The target is a bacterial protein tyrosine phosphatase.

Target sequence: MKVLFLCTGNYYRSRFAECLFNALAEKEGLSWRADSRGLATERGVNNVGPMSPYAVKKLKELDISIVGGDRFPRQASPEDFVAAEKIIALDESEHRPLMIERFPEWAEAIEYWLIHDIDKTSPELALGEIERRVRELIKARV

Starting binder sequence: DLETARRRLEAASSDEFQANRKLGVALLMLRKVEKSGDEGNEKKRKRAEKRVEILKKRHGRFLRAFETARRRYAEAVRRENQ

A model of the two together, with the target as the first chain:
Amino acid sequence: MKVLFLCTGNYYRSRFAECLFNALAEKEGLSWRADSRGLATERGVNNVGPMSPYAVKKLKELDISIVGGDRFPRQASPEDFVAAEKIIALDESEHRPLMIERFPEWAEAIEYWLIHDIDKTSPELALGEIERRVRELIKARV
Amino acid sequence: DLETARRRLEAASSDEFQANRKLGVALLMLRKVEKSGDEGNEKKRKRAEKRVEILKKRHGRFLRAFETARRRYAEAVRRENQ
Repeated sequence: MKVLFLCTGNYYRSRFAECLFNALAEKEGLSWRADSRGLATERGVNNVGPMSPYAVKKLKELDISIVGGDRFPRQASPEDFVAAEKIIALDESEHRPLMIERFPEWAEAIEYWLIHDIDKTSPELALGEIERRVRELIKARV
Repeated sequence: DLETARRRLEAASSDEFQANRKLGVALLMLRKVEKSGDEGNEKKRKRAEKRVEILKKRHGRFLRAFETARRRYAEAVRRENQ
């Protein structure tokens, strides 16, 4: 199974979800994989480095090796949506408008969660909720 | 400078968006032709495939230009904040 996680910048939330999903799927012996993209990576002008320190810290706390930690944010393309079997946008309040504007053919076809960015929710709460939802995805398929 | 980098990013974002939309429509059209299963539509399928290939190459160029402009703008913002 191919899963695509989306957030705005592909720096923080979707990168964490991708890394966590892949680590858990590997641990369970599943051939499942996740990737991630940003719906508006141009908005991440103040982001330093390839990946959020909050995401890196949480993955280390979970004893998860970070594969591709030097990869900078990548903008979503139509090819990414066609290739994915499951597409999850992490914050409907923020990402549904972006999907309608930029990828209208998929805006009603994808799954939306409601996990806010750091301006509204602490990293501990946001990453904790992502972890819970990702573990549920893996558990439901085992 | 910052203003120049911002304008270049806006232009590259607009170009990438337009190429993105054309590719998205072409991909969905190809999928519809493939799912129809109509044996007599081989020419239609080949035309749809060719259009996707053309638009993939075009979009790829605009996507790379967008990513470069994004990097340049981020660098300009960091310099301005010094």

Every structure and binding effect here is computed rather than measured, so read each as a prediction.

## N20L

Is binding to the target preserved, improved, or reduced following N20L? Greatly reduced, the prediction says. In the binder's first helix, N20 rests against target P78 and F103, whereas the leucine mutant cannot be placed reliably on the target. Those nonpolar neighbors might seem to suit leucine, but the site may lack room for its branched hydrocarbon. The starting design remains the incumbent, our best so far.

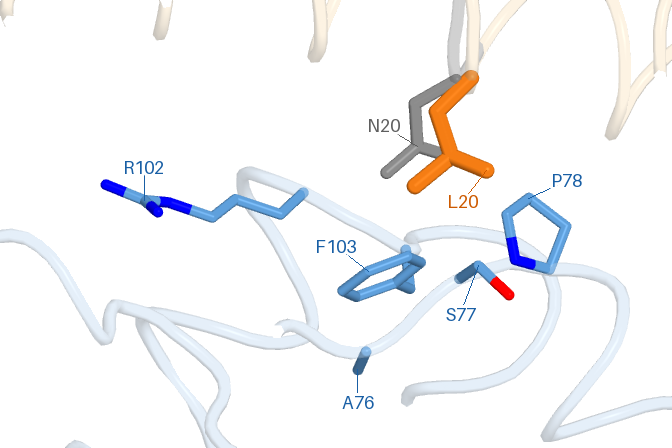
N20L laid onto the earlier pose near target P78, R102 and F103, with the old side chain gray, the new one orange and target residues blue. These views use one predicted model apiece and draw its polar contacts as dashes; the text goes by what most predictions agree on, which may be fewer bonds.

## L28V

Does L28V strengthen or weaken the complex with the target? It is predicted to strengthen it. Leucine and valine at this first-helix position both lie against target E105, so the contacts alone do not explain the gain. Perhaps the shorter side chain fits more comfortably beside the glutamate. This mutant becomes the incumbent.

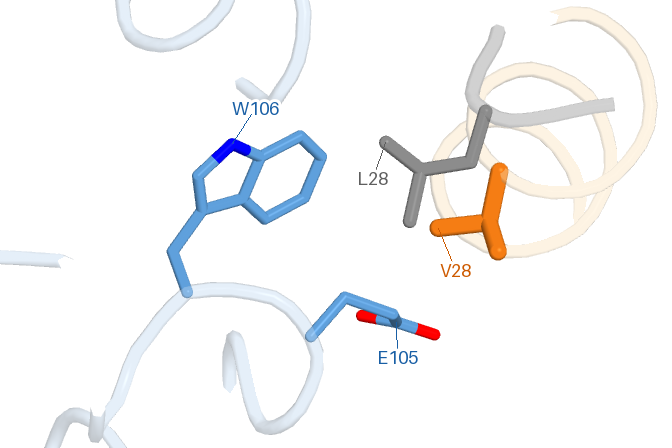
L28V beside target E105 and W106.

## G24A

Would you expect G24A to help this binder engage the target? No, it is predicted to hinder engagement severely. Binder G24, in the first helix, only grazes target P78, E105 and W106, while alanine presses its methyl group against P78 and W106. Closer contact with nonpolar rings usually sounds attractive, and it offers no clear explanation for this loss. The incumbent keeps its glycine.

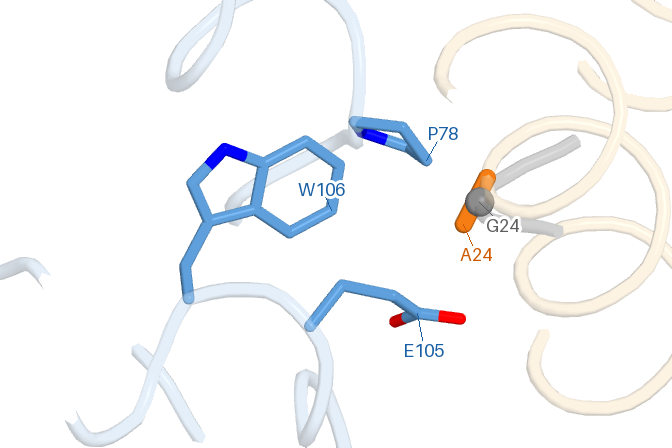
G24A among target P78, E105 and W106.

## F17L

Is binding preserved, improved, or reduced following F17L? Predicted binding is preserved. Leucine takes over the phenylalanine's contact from the first helix to target R102, although elsewhere binder H59 loses touch with target S77. An aromatic ring seems unnecessary for lying against this arginine. With no clear gain, the incumbent retains F17.

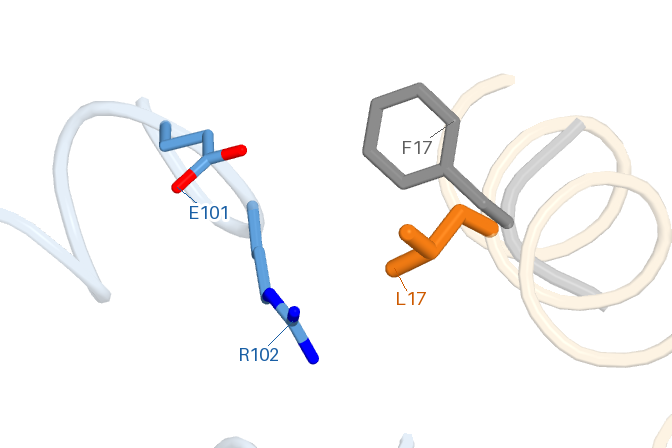
F17L next to target E101 and R102.

## V28R

Does V28R strengthen or weaken the complex? It weakens the modeled complex considerably. Arginine touches target E105, as valine does, but no salt bridge appears despite their opposite charges. In the second helix, binder V77 also loses its contact with target V45. Position 28 seems to reward compactness more than a complementary charge, and V28 stays.

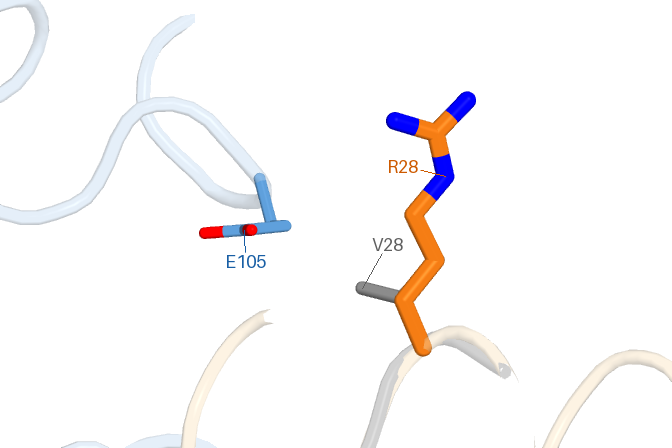
V28R alongside target E105.

## E67F

Would you expect E67F to help the binder engage? No, the prediction is for much poorer engagement. Binder E67 sits in the second helix, just brushing target R74 and Q75, and with phenylalanine there no dependable bound arrangement emerges. A large nonpolar ring may be a poor match for this polar edge of the interface. The incumbent stands.

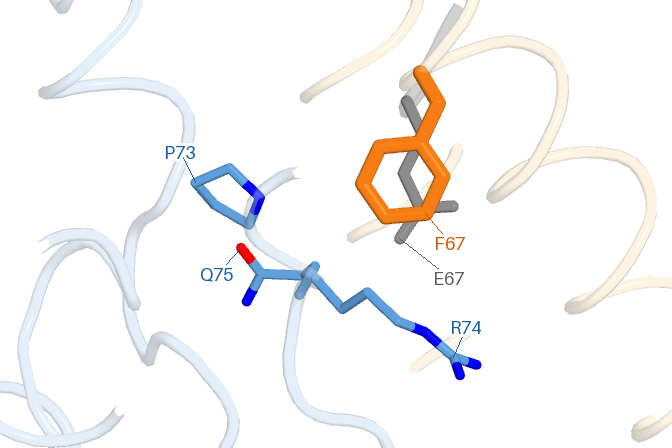
E67F near target P73, R74 and Q75.

## S13L+G24A+K56A

Is binding preserved, improved, or reduced following S13L+G24A+K56A? Improved, according to the prediction. In the first helix, L13 settles against target E42, which serine scarcely reaches, and A24 again meets target P78 and W106. In the second helix, trimming K56 to alanine all but removes its contact with target E79. Binder N20 also loses its contact with target F103.

Notice that G24A, so costly alone, is now part of a successful combination. Leucine may add useful contact along the carbon portion of E42, or the replacements may let the helices sit differently, but we cannot credit any one of them. All three enter the incumbent, joining V28.

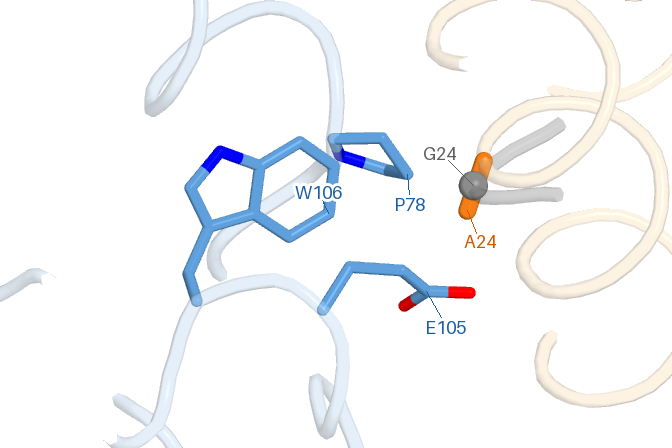
G24A within the triple mutant, with target P78, E105 and W106.

## E67D

Does E67D strengthen or weaken the complex? It does neither in the prediction. Aspartate keeps the negative charge on a shorter side chain, and the glutamate's faint touch on target R74 and Q75 gives way to no consistent contact. That touch seems dispensable, which suggests that the trouble with phenylalanine comes from its bulk or the lost charge. E67 stays.

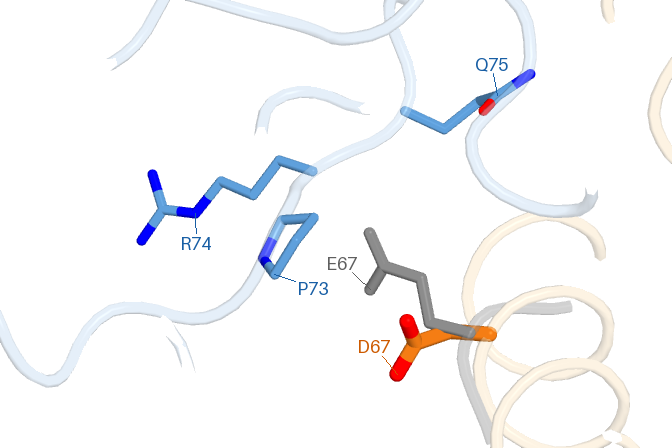
E67D with target P73, R74 and Q75.

## N20T

Would you expect N20T to help this binder engage the target? No, predicted engagement falls sharply. The incumbent's N20 leans on target P78, but the threonine mutant finds no convincing placement. Threonine is fairly small and polar, yet it branches right beside the backbone. As with leucine, we can infer that a nonpolar branch may be hard to accommodate here. The replacement is dropped.

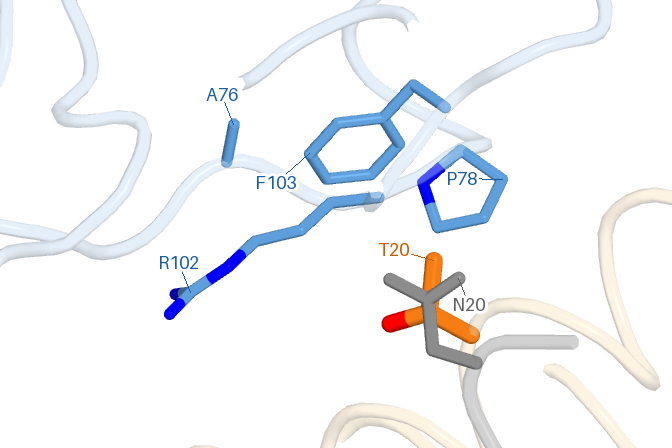
N20T overlaid on the earlier pose, with target A76, P78, R102 and F103.

## R70H

Is binding preserved, improved, or reduced following R70H? Predicted binding is greatly reduced. From the second helix, R70 lies along target T41 and E42 and makes hydrogen bonds to T41 and the backbone of target P73. Histidine still touches T41 and E42 and bonds to the T41 backbone, but the link to P73 is gone. The shorter side chain probably cannot span the target's helix and loop, and nothing else in this mutant compensates. The incumbent keeps R70.

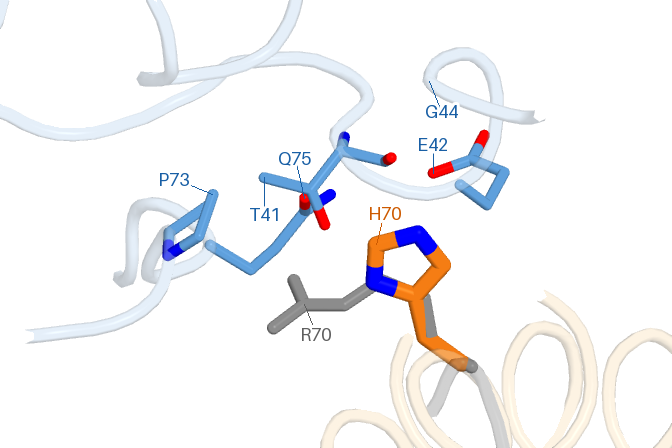
R70H among target T41, E42, P73 and Q75.

## L13E

Does L13E strengthen or weaken the complex? It is computed to weaken it badly. Binder L13 rests on target E42, and with glutamate in its place the binder's position becomes uncertain. A likely reason is that the replacement both removes nonpolar surface and brings a negative charge toward another negative charge. L13 is retained.

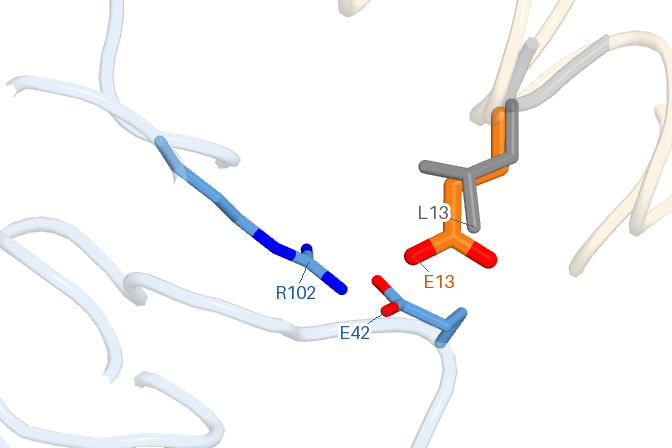
L13E superimposed on the earlier pose beside target E42 and R102.

## N20S

Would you expect N20S to help the binder engage? Yes, it is predicted to help. Where asparagine sits firmly against target P78, serine only skims P78 and F103, so the gain comes with lighter contact. Taken with leucine and threonine, this suggests a tight spot where a small, unbranched polar residue lets the surrounding helix settle. S20 joins the incumbent.

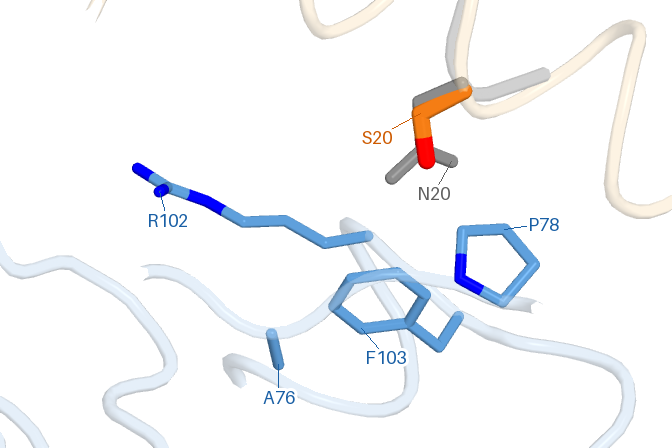
N20S near target A76, P78, R102 and F103.

## A24G

Is binding preserved, improved, or reduced following A24G? Preserved, by prediction. Restoring glycine exchanges alanine's close fit against target P78 and W106 for glancing contact with those residues and E105. The methyl group that is harmful in the earlier binder is thus about neutral in this one, so its effect apparently depends on the other replacements. The incumbent keeps A24.

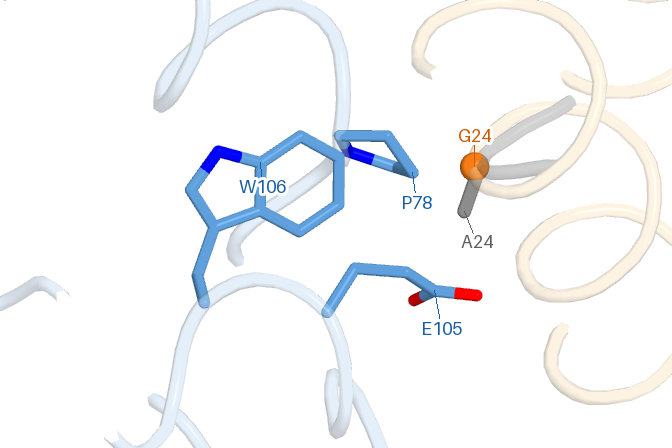
A24G facing target P78, E105 and W106.

## R21M+R70D+N81L

Does R21M+R70D+N81L strengthen or weaken the complex? The predicted complex is far weaker, and its geometry is unreliable. In the incumbent, first-helix R21 touches target P104 and forms a salt bridge with E105. Binder R70 bonds to target T41 and P73, while binder N81, at the end of the second helix, hardly reaches target N46.

Methionine cannot keep the salt bridge, and aspartate would put a short acidic side chain near target E42. Either could hurt, but this mutant does not separate their effects from each other or from N81L. None is carried forward.

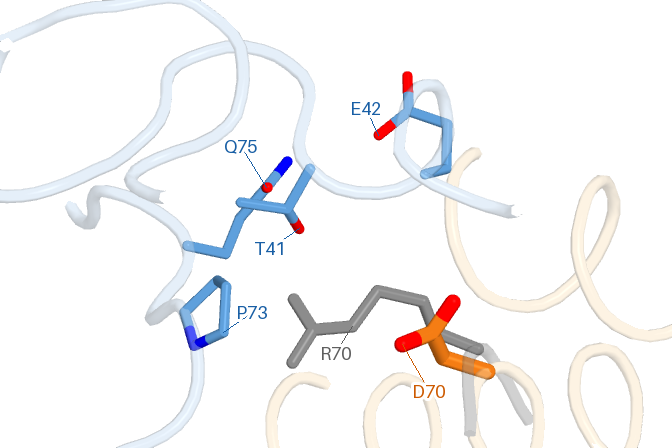
R70D from the triple mutant, laid onto the earlier pose with target T41, E42, P73 and Q75.

## R70E+Y73L+A74Y

Would you expect R70E+Y73L+A74Y to help this binder engage the target? No, modeled engagement seems unaffected. All three lie in the second helix. E70 makes hydrogen bonds to target T41 and the E42 backbone, but it lacks arginine's link to P73 and sits near E42's like charge. L73 keeps the tyrosine's contact with target V45. Where A74 only brushes V45, Y74 reaches target F72 and bonds to the backbone of target G49.

Meanwhile, binder L63 and V77 lose their respective contacts with target Q75 and V45. The new tyrosine may offset these losses, though no mutant tests it alone. The incumbent is unchanged.

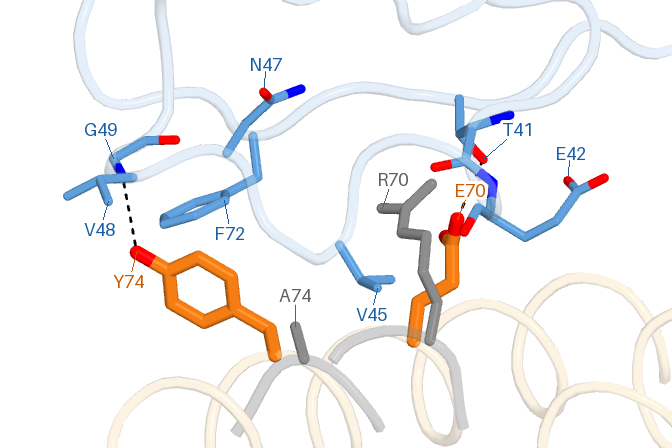
R70E+A74Y with target T41, E42, V45, G49 and F72.

## L27V

Is binding preserved, improved, or reduced following L27V? Sharply reduced, the prediction says. From the first helix, L27 reaches across target P78, E79 and V82. Valine holds no lasting contact with the target, and the binder shifts position. Leucine's extra reach appears to help seat the helix, so the same shortening that helps at position 28 hurts next door. L27 stays.

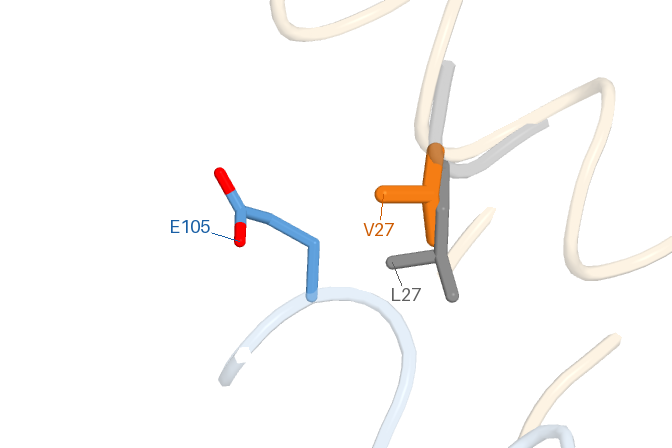
L27V with the old binder laid onto the new pose, and target E105 drawn.

## F17L in a changed background

Does F17L strengthen or weaken the complex in the present incumbent? It is predicted to do neither. Leucine again lies against target R102, as phenylalanine does. Seeing this in two backgrounds supports the inference that either nonpolar side chain serves here. The incumbent retains F17.

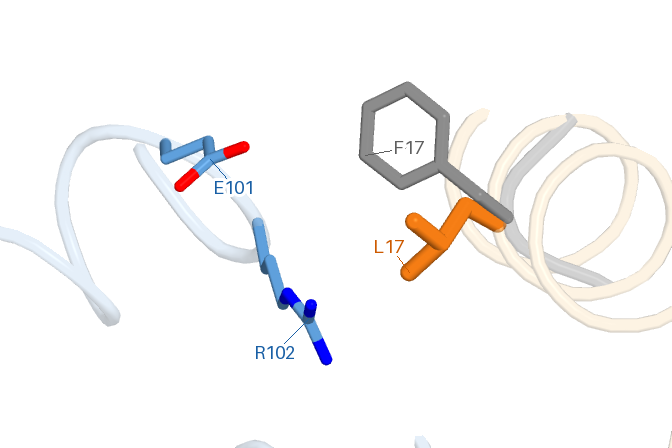
F17L beside target E101 and R102.

## What this target wants

The best design overall carries S13L+N20S+G24A+L28V+K56A. It is predicted to bind far better than the starting design, and its interface is modeled with confidence.

Final binder sequence: DLETARRRLEAALSDEFQASRKLAVALVMLRKVEKSGDEGNEKKRKRAEKRVEILAKRHGRFLRAFETARRRYAEAVRRENQ

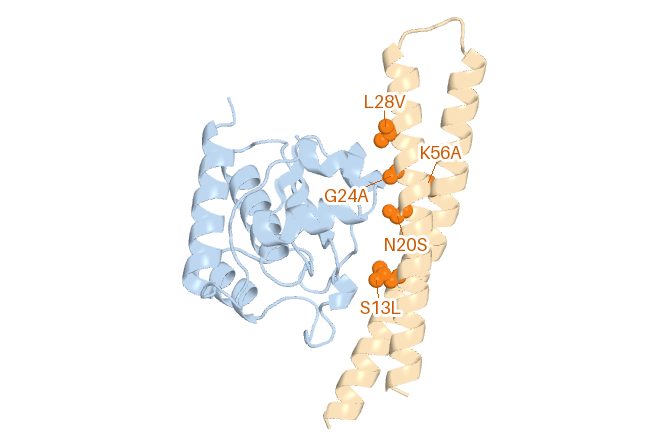
The whole final complex, with the target pale blue, the binder pale orange and side chains that differ from the start as orange spheres.

Along the binder's first helix, the predictions favor carefully sized side chains: leucine at 27 to reach target P78, E79 and V82, compact valine at 28 beside target E105, and small serine at 20. The favored design also sets L13 against target E42 and keeps R21 paired with target E105. Position 17 accepts phenylalanine or leucine against target R102, while the choice of glycine or alanine at 24 depends on context.

Along the second helix, they favor arginine at 70 to link target T41 and P73, although glutamate is tolerated together with Y73L+A74Y. Either acidic residue suits position 67. Binder L63 and F66 cover target Q75, and binder Y73 and V77 meet target V45, though none of these is tested alone.

The predictions argue against leucine or threonine at 20, valine at 27, arginine at 28, glutamate at 13, phenylalanine at 67, and giving up the reach of R70 without compensating contacts.